The target is the DNA/RNA-binding protein Alba-like domain-containing protein from Euplotidae.

Target sequence: MEGGEQHPSENLIRVSLKRNWTFYTFLAKKLLHDHEVVELHALDTAIANAVEAAECLIHNGYATLEKMHTDSVEMKRNHGGTIAKAKIFIHLKRTKDFQAIYDSYEKERNERLQSQGIEQEA

Starting antibody Fv, numbered sequentially along each chain: VH: EVQLVESGGGLVQPGGSLRLSCAASGFSLRDYYMHWVRQAPGKGLEWVASISLEYGLISYADSVKGRFTISADTSKNTAYLQMNSLRAEDTAVYYCARDLSDGDDGVAYFLYWGQGTLVTVSS VL: DIQMTQSPSSLSASVGDRVTITCRASQSTLDFLAWYQQKPGKAPKLLIYSADKLVSGVPSRFSGSRSGTDFTLTISSLQPEDFATYYCQQDGLSPVGVTFGQGTKVEIK

Computed backbone of the complex, before any changes:
Amino acid sequence: MEGGEQHPSENLIRVSLKRNWTFYTFLAKKLLHDHEVVELHALDTAIANAVEAAECLIHNGYATLEKMHTDSVEMKRNHGGTIAKAKIFIHLKRTKDFQAIYDSYEKERNERLQSQGIEQEA
Amino acid sequence: EVQLVESGGGLVQPGGSLRLSCAASGFSLRDYYMHWVRQAPGKGLEWVASISLEYGLISYADSVKGRFTISADTSKNTAYLQMNSLRAEDTAVYYCARDLSDGDDGVAYFLYWGQGTLVTVSS
Amino acid sequence: DIQMTQSPSSLSASVGDRVTITCRASQSTLDFLAWYQQKPGKAPKLLIYSADKLVSGVPSRFSGSRSGTDFTLTISSLQPEDFATYYCQQDGLSPVGVTFGQGTKVEIK
């Protein structure tokens, strides 16, 4: 697993620092629309992004924290040997209210994007 | 109303340097991802670089990484592309572009474009 | 990197024809895909975002669709002003970076 890689078709989001945490919140909403449980995985310095995205989703009522655990993974170094890096696994389960909250969010987002397109036509 | 105006293109020798500017009006540069996209004569579009000041994110195409630097100055509401170690294959019209949305989802859709500025790298 | 394979590279059609242009992504990009029109000497113009959302003010004869990793731009009844080159563009899930299809030149007979 490498920073910036995504494989969303399997309800798994590999969180990195190549995108801000709001991108992962947005991606998680789209996957929660199709999956009851979505997983956020992050290594090392990307863990903060994963935690922030998860907390945003929980706080705004999209999901509940189903499970969270950590691990240490060995990574090879340029000069030989290995270094252990922390990894987090966050399992988010969509709430019963998810669809209503999501529909409201999508409506507001679509209206905002449509208003931007009006300026292009002048 | 949103407007982007590029400047700084011209003729330059291989190995030389050039700095492009993109003056923005009608919005705050701080609130949107800004991009450079280039097009070699008679060829297709190639994304070059992106910057978000709000999120502190910068990215480059592999073809320019290490040679080009994207930056922005909020006091002048202007984005820049510093191009070093120029090669003949960098010859193109360079466009600056702004995203469709204020970028909270981080997906690039280039809604506003400047008129482009021609960079020619030739002996 | 996500590769965008756009087809055809060029086509000729008559006014009134239905024109279909396709892009295939080498891996999933969800609906993070845009279509652009570019006329000679001009900057590209965004037509479609999120695979099937029409930008306000773009004529309704333009539409976009997605089936898995296959994306389609359709012009339901070609007009003389639709002579242009069309590009798809993704901002995919991995790795970070924007890629365009190679373009489709539409010529009006």

Every structure and every effect on binding described here comes from computation rather than experiment.

## Candidate 1: VH S101V/L111E

In CDR-H3, VH S101 only grazes target L113 and R112, while VH L111 rests against target Q116 and G117. The double mutant is predicted to bind far more weakly, so the starting Fv remains the working design. Its placement on the target is too uncertain for contacts to explain the loss.

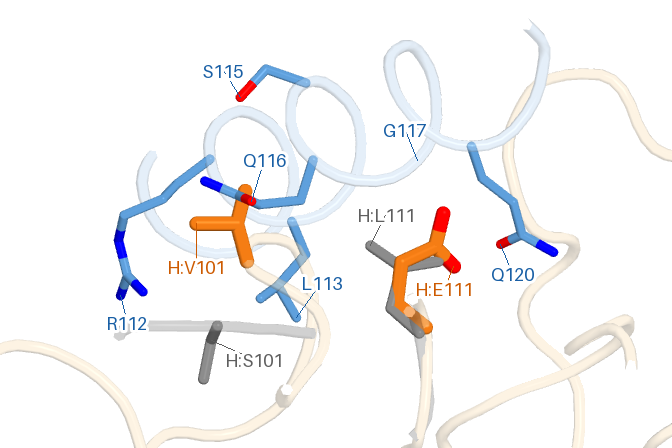
VH S101V/L111E laid onto the earlier pose near target R112, L113, Q116 and G117, with old side chains gray, new ones orange and target residues blue. Here and below, any dashes link polar atoms that lie close in one sampled model; only those that persist from model to model count as bonds in the text.

## Candidate 2: VL P95E

VL P95, in CDR-L3, has no stable contact with the target. Glutamate here is predicted to boost binding and enters the working design. Its backbone hydrogen-bonds to target R19, although VH D104 loses a salt bridge to target R112. Removing proline's constraint may let the loop present its backbone better.

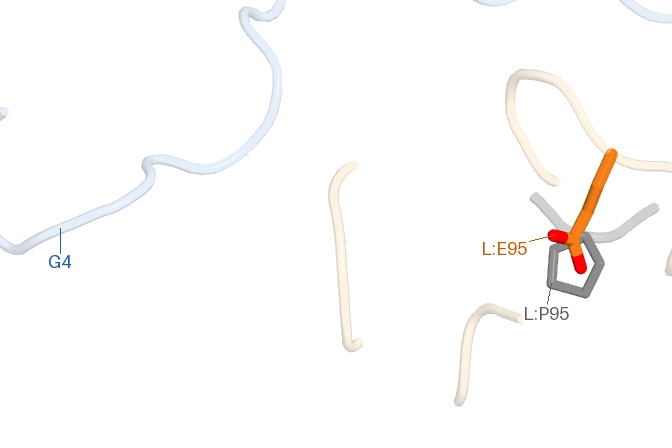
VL P95E, shown with target G4.

## Candidate 3: VH L100F

VH L100 in CDR-H3 lies against target L113 and Q116. The phenylalanine variant scores below the working design and is dropped. It keeps both neighbors and adds a backbone hydrogen bond to Q116, so the contacts do not account for the decline.

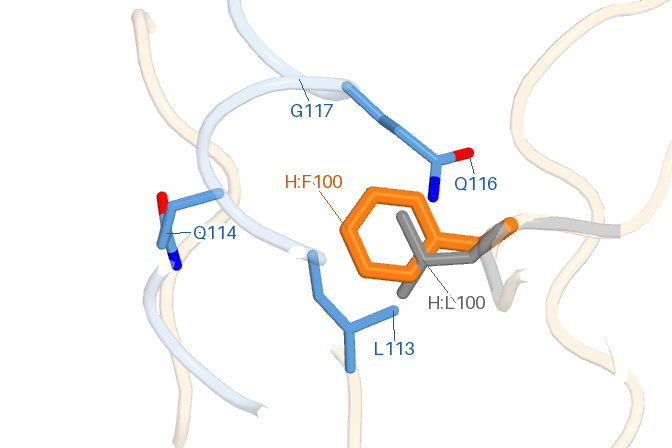
VH L100F beside target L113, Q114, Q116 and G117.

## Candidate 4: VH D105F and VL V55T

VH D105 in CDR-H3 touches target F26 and forms a salt bridge with target R109; VL V55 in CDR-L2 skims target Q114, G117 and Q120. Together the mutations are predicted to diminish binding, and neither is kept. VH F105 lies against F26 and R109 but cannot pair charges, VL T55 stays peripheral, and VH D104 loses its backbone hydrogen bond to target T22. Aromatic packing probably fails to replace the lost polar interactions.

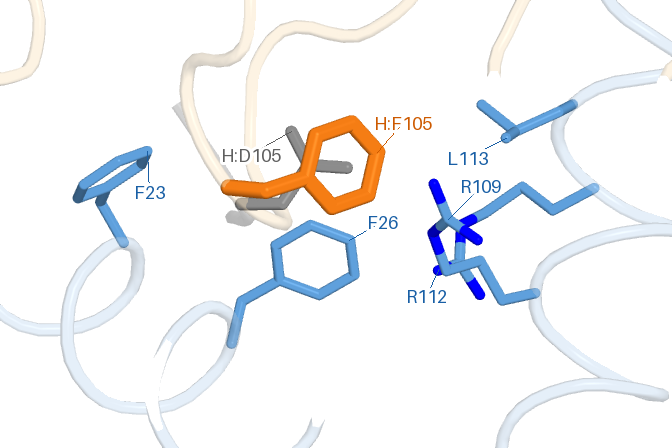
VH D105F among target F23, F26, R109 and R112.

## Candidate 5: VL Y49K

The framework residue VL Y49 hydrogen-bonds to target N110 and Q114 and leans on target L113. With lysine, the Fv is predicted to bind more weakly, so tyrosine stays. The pose shifts, and VL K49 pairs with target E119 but sits near the positive target R109. VH R98 and L111 lose contacts with target Q116. Charge repulsion and the loss of tyrosine's contacts may both contribute.

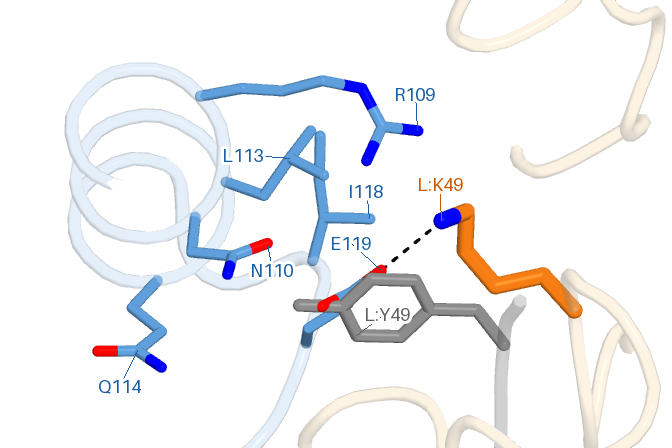
VL Y49K with target R109, N110, L113, Q114 and E119.

## Candidate 6: VH L100Y/Y112N and VL Y49E

VH L100 and VL Y49 both meet target L113, while VH Y112 in CDR-H3 hydrogen-bonds to target E119 and the Q116 backbone. This candidate scores below the working design and is set aside. VH Y100 keeps L113 but leaves Q116, VH N112 bonds to target Q120, and VL E49 forms a salt bridge with target R109. Neither charge has helped at VL 49, suggesting that tyrosine's packing and hydrogen bonds matter, though the VH mutations could also be responsible here.

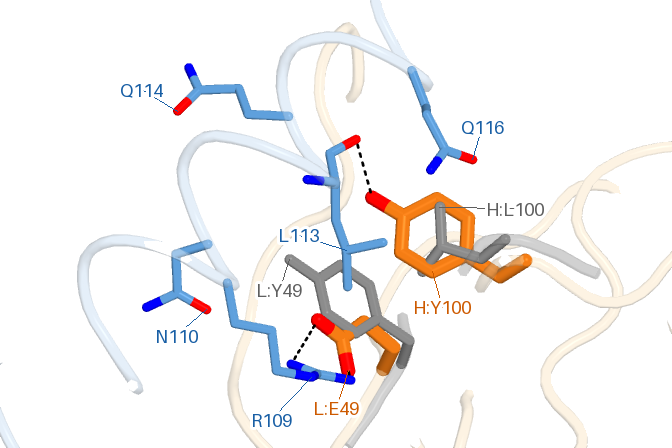
VL Y49E and VH L100Y near target R109, L113, Q114 and Q116.

## Candidate 7: VH L57T/G106Y and VL S94Q

VH L57 in CDR-H2 touches target R19 and N20. The backbones of VH G106 in CDR-H3 and VL S94 in CDR-L3 hydrogen-bond to target R19 and Y24, respectively. Binding is predicted to weaken, and the working design stands. VH Y106 now bonds to target T22 and VL Q94 reaches target L12, I13 and R14, but VH T57 loses touch. These new contacts apparently do not repay those lost around R19, N20 and Y24.

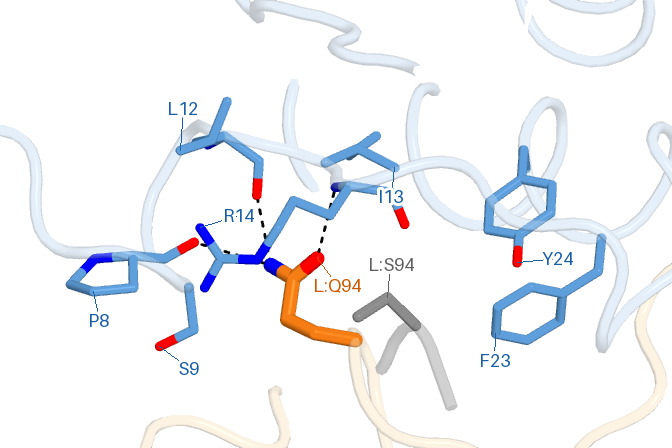
VL S94Q beside target L12, I13, R14 and Y24.

## Candidate 8: VH L111D and VL F32I/D91Y

VH L111 meets target Q116 and Q120, VL F32 in CDR-L1 nestles among target F23, F26 and L27, and VL D91 in CDR-L3 pairs with target R19. The combination is predicted to diminish binding sharply and is discarded. VL I32 retains only F26, VL Y91 trades the salt bridge for packing, and VH D111 touches target I118 instead. Poorer hydrophobic coverage and the missing charge pair are plausible causes that cannot be separated.

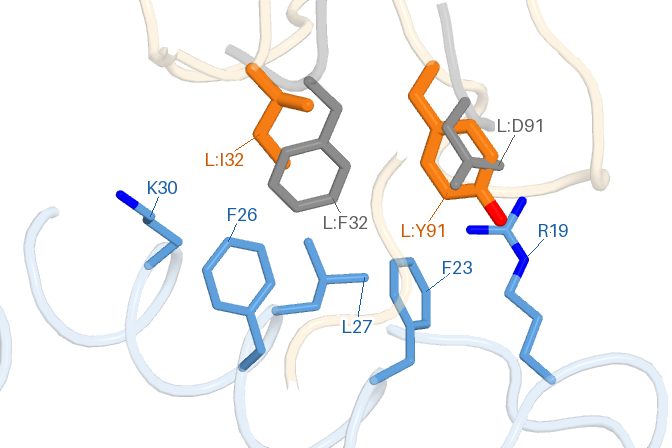
VL F32I/D91Y with target R19, F23, F26 and L27.

## Candidate 9: VH Y55N/D105E

VH Y55 in CDR-H2 rests on target N20, and VH D105 engages target F26 and R109. This candidate is predicted to bind more tightly and becomes the working design. VH N55 still touches N20, while VH E105 keeps F26 and forms salt bridges with both target R109 and R112. Extra reach with the same charge is a likely explanation, although neither mutation is tested alone.

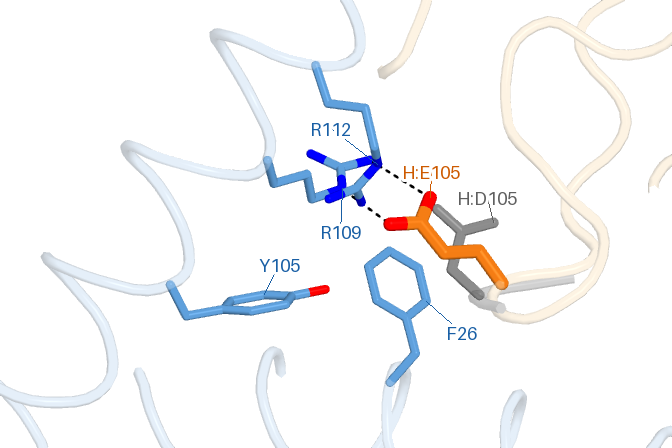
VH D105E among target F26, Y105, R109 and R112.

## Candidate 10: VH I58T

VH I58 in CDR-H2 makes no lasting target contact. Threonine leaves predicted binding essentially unchanged and is not adopted. It also stays clear of the target, which probably explains the indifference.

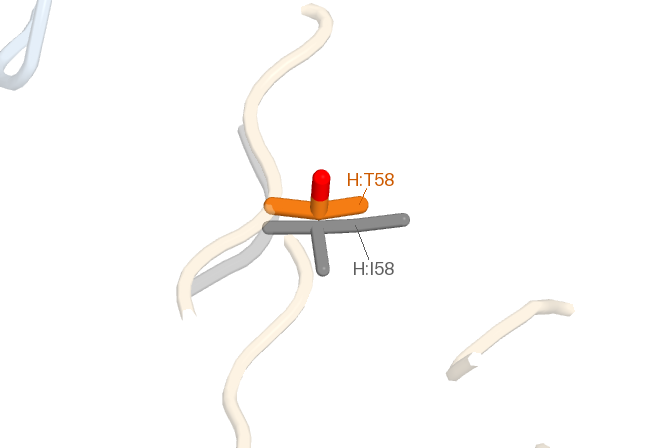
VH I58T, with no target residue near enough to draw.

## Candidate 11: VH L111K and VL D91S

VH L111 lies against target Q116 and G117, and VL D91 balances the charge of target R19. The pair scores below the working design and is left behind. VH K111 gains a salt bridge to target E119, but VL S91 has no stable contact, and VH R98 and L100 lose contacts with Q116. As in candidate 8, removing the acid, replacing the leucine or both may be costly.

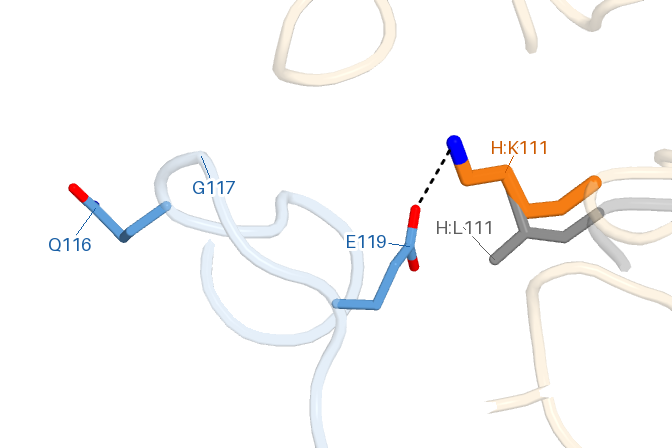
VH L111K near target Q116, G117 and E119.

## Candidate 12: VL D91E/L93I/V96P

These CDR-L3 residues all engage target R19: VL D91 by charge, L93 through its backbone and V96 by packing. The candidate scores about level with the working design, which is retained. VL E91 preserves the salt bridge, I93 touches target L27, and P96 meets target K18 and R19. Either acid may therefore serve at VL 91.

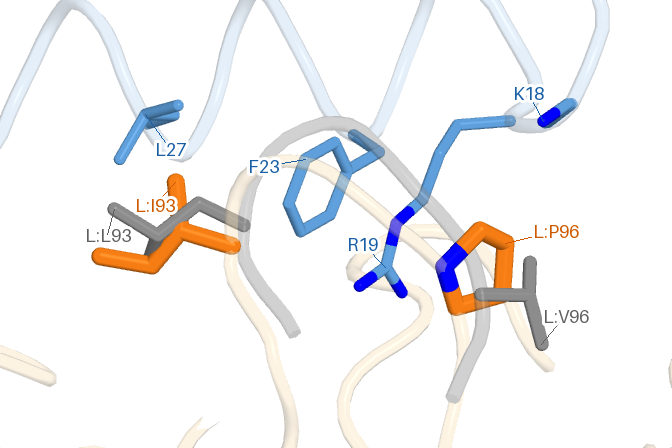
VL L93I/V96P beside target K18, R19, F23 and L27.

## Candidate 13: VH S101T and VL V55F/V96P

VH S101 just brushes target L113, VL V55 now has no stable contact, and VL V96 touches target R19. The mutations are predicted to boost binding, and all join the working design. VH T101 settles against L113, VL F55 covers target Q116 and G117, and VL P96 adds target K18. Fuller packing along the target helix may be the reason, since VL V96P also appeared in a neutral candidate, but no mutation's share is isolated.

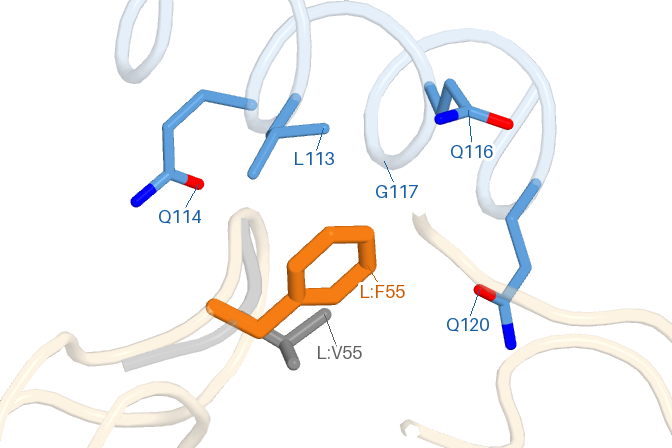
VL V55F with target L113, Q114, Q116 and G117.

## Candidate 14: VL L93I/S94D

VL L93 touches target L27 and bonds through its backbone to target R19; VL S94 hydrogen-bonds to target R14 and Y24. Predicted binding is about the same, and the mutations are not carried forward. VL I93 keeps L27, and VL D94 forms a salt bridge with R14, perhaps offsetting the lost hydrogen bonds.

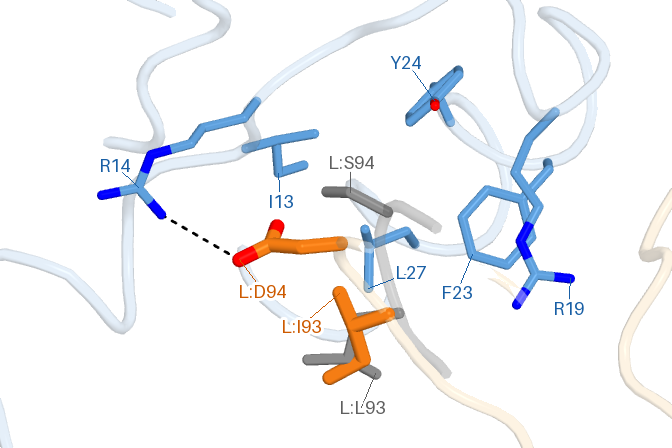
VL L93I/S94D near target R14, R19, Y24 and L27.

## What the predictions favor

The best design is candidate 13, which carries VH Y55N/S101T/D105E and VL V55F/P95E/V96P and is predicted to bind far more tightly than the starting Fv.

Final sequence: VH: EVQLVESGGGLVQPGGSLRLSCAASGFSLRDYYMHWVRQAPGKGLEWVASISLENGLISYADSVKGRFTISADTSKNTAYLQMNSLRAEDTAVYYCARDLTDGDEGVAYFLYWGQGTLVTVSS VL: DIQMTQSPSSLSASVGDRVTITCRASQSTLDFLAWYQQKPGKAPKLLIYSADKLFSGVPSRFSGSRSGTDFTLTISSLQPEDFATYYCQQDGLSEPGVTFGQGTKVEIK

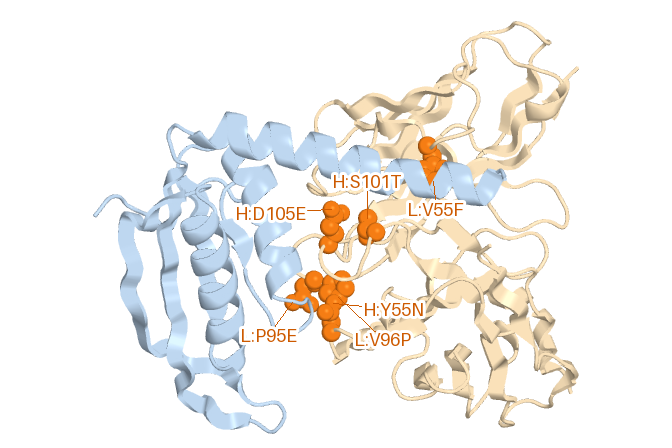
The final complex, with the target pale blue, the binder pale orange and the mutated side chains as orange spheres.

The predictions favor acids facing the target's basic residues: glutamate at VH 105 for R109, and aspartate or glutamate at VL 91 for R19. In the final model, VL E95 also pairs with target K18 and VL D31 with target K30, while the backbones of VH G106 and VL G92 and L93 hold R19.

The target's F23, F26 and L27 patch suits hydrophobic partners, notably the aromatic VL F32, with help from VH V107. Along the target helix from L113 to G117, the favored design keeps leucines at VH 100 and 111 and tyrosine at VL 49, and adds packing through threonine at VH 101 and phenylalanine at VL 55.

The predictions argue against charges at VL 49 or VH 111, aromatics at VH 100, a smaller residue at VL 32, and removing the acids at VH 105 or VL 91, though most of this evidence comes from combined mutations. A new salt bridge is no assurance of tighter predicted binding when established packing and hydrogen bonds are lost along the way.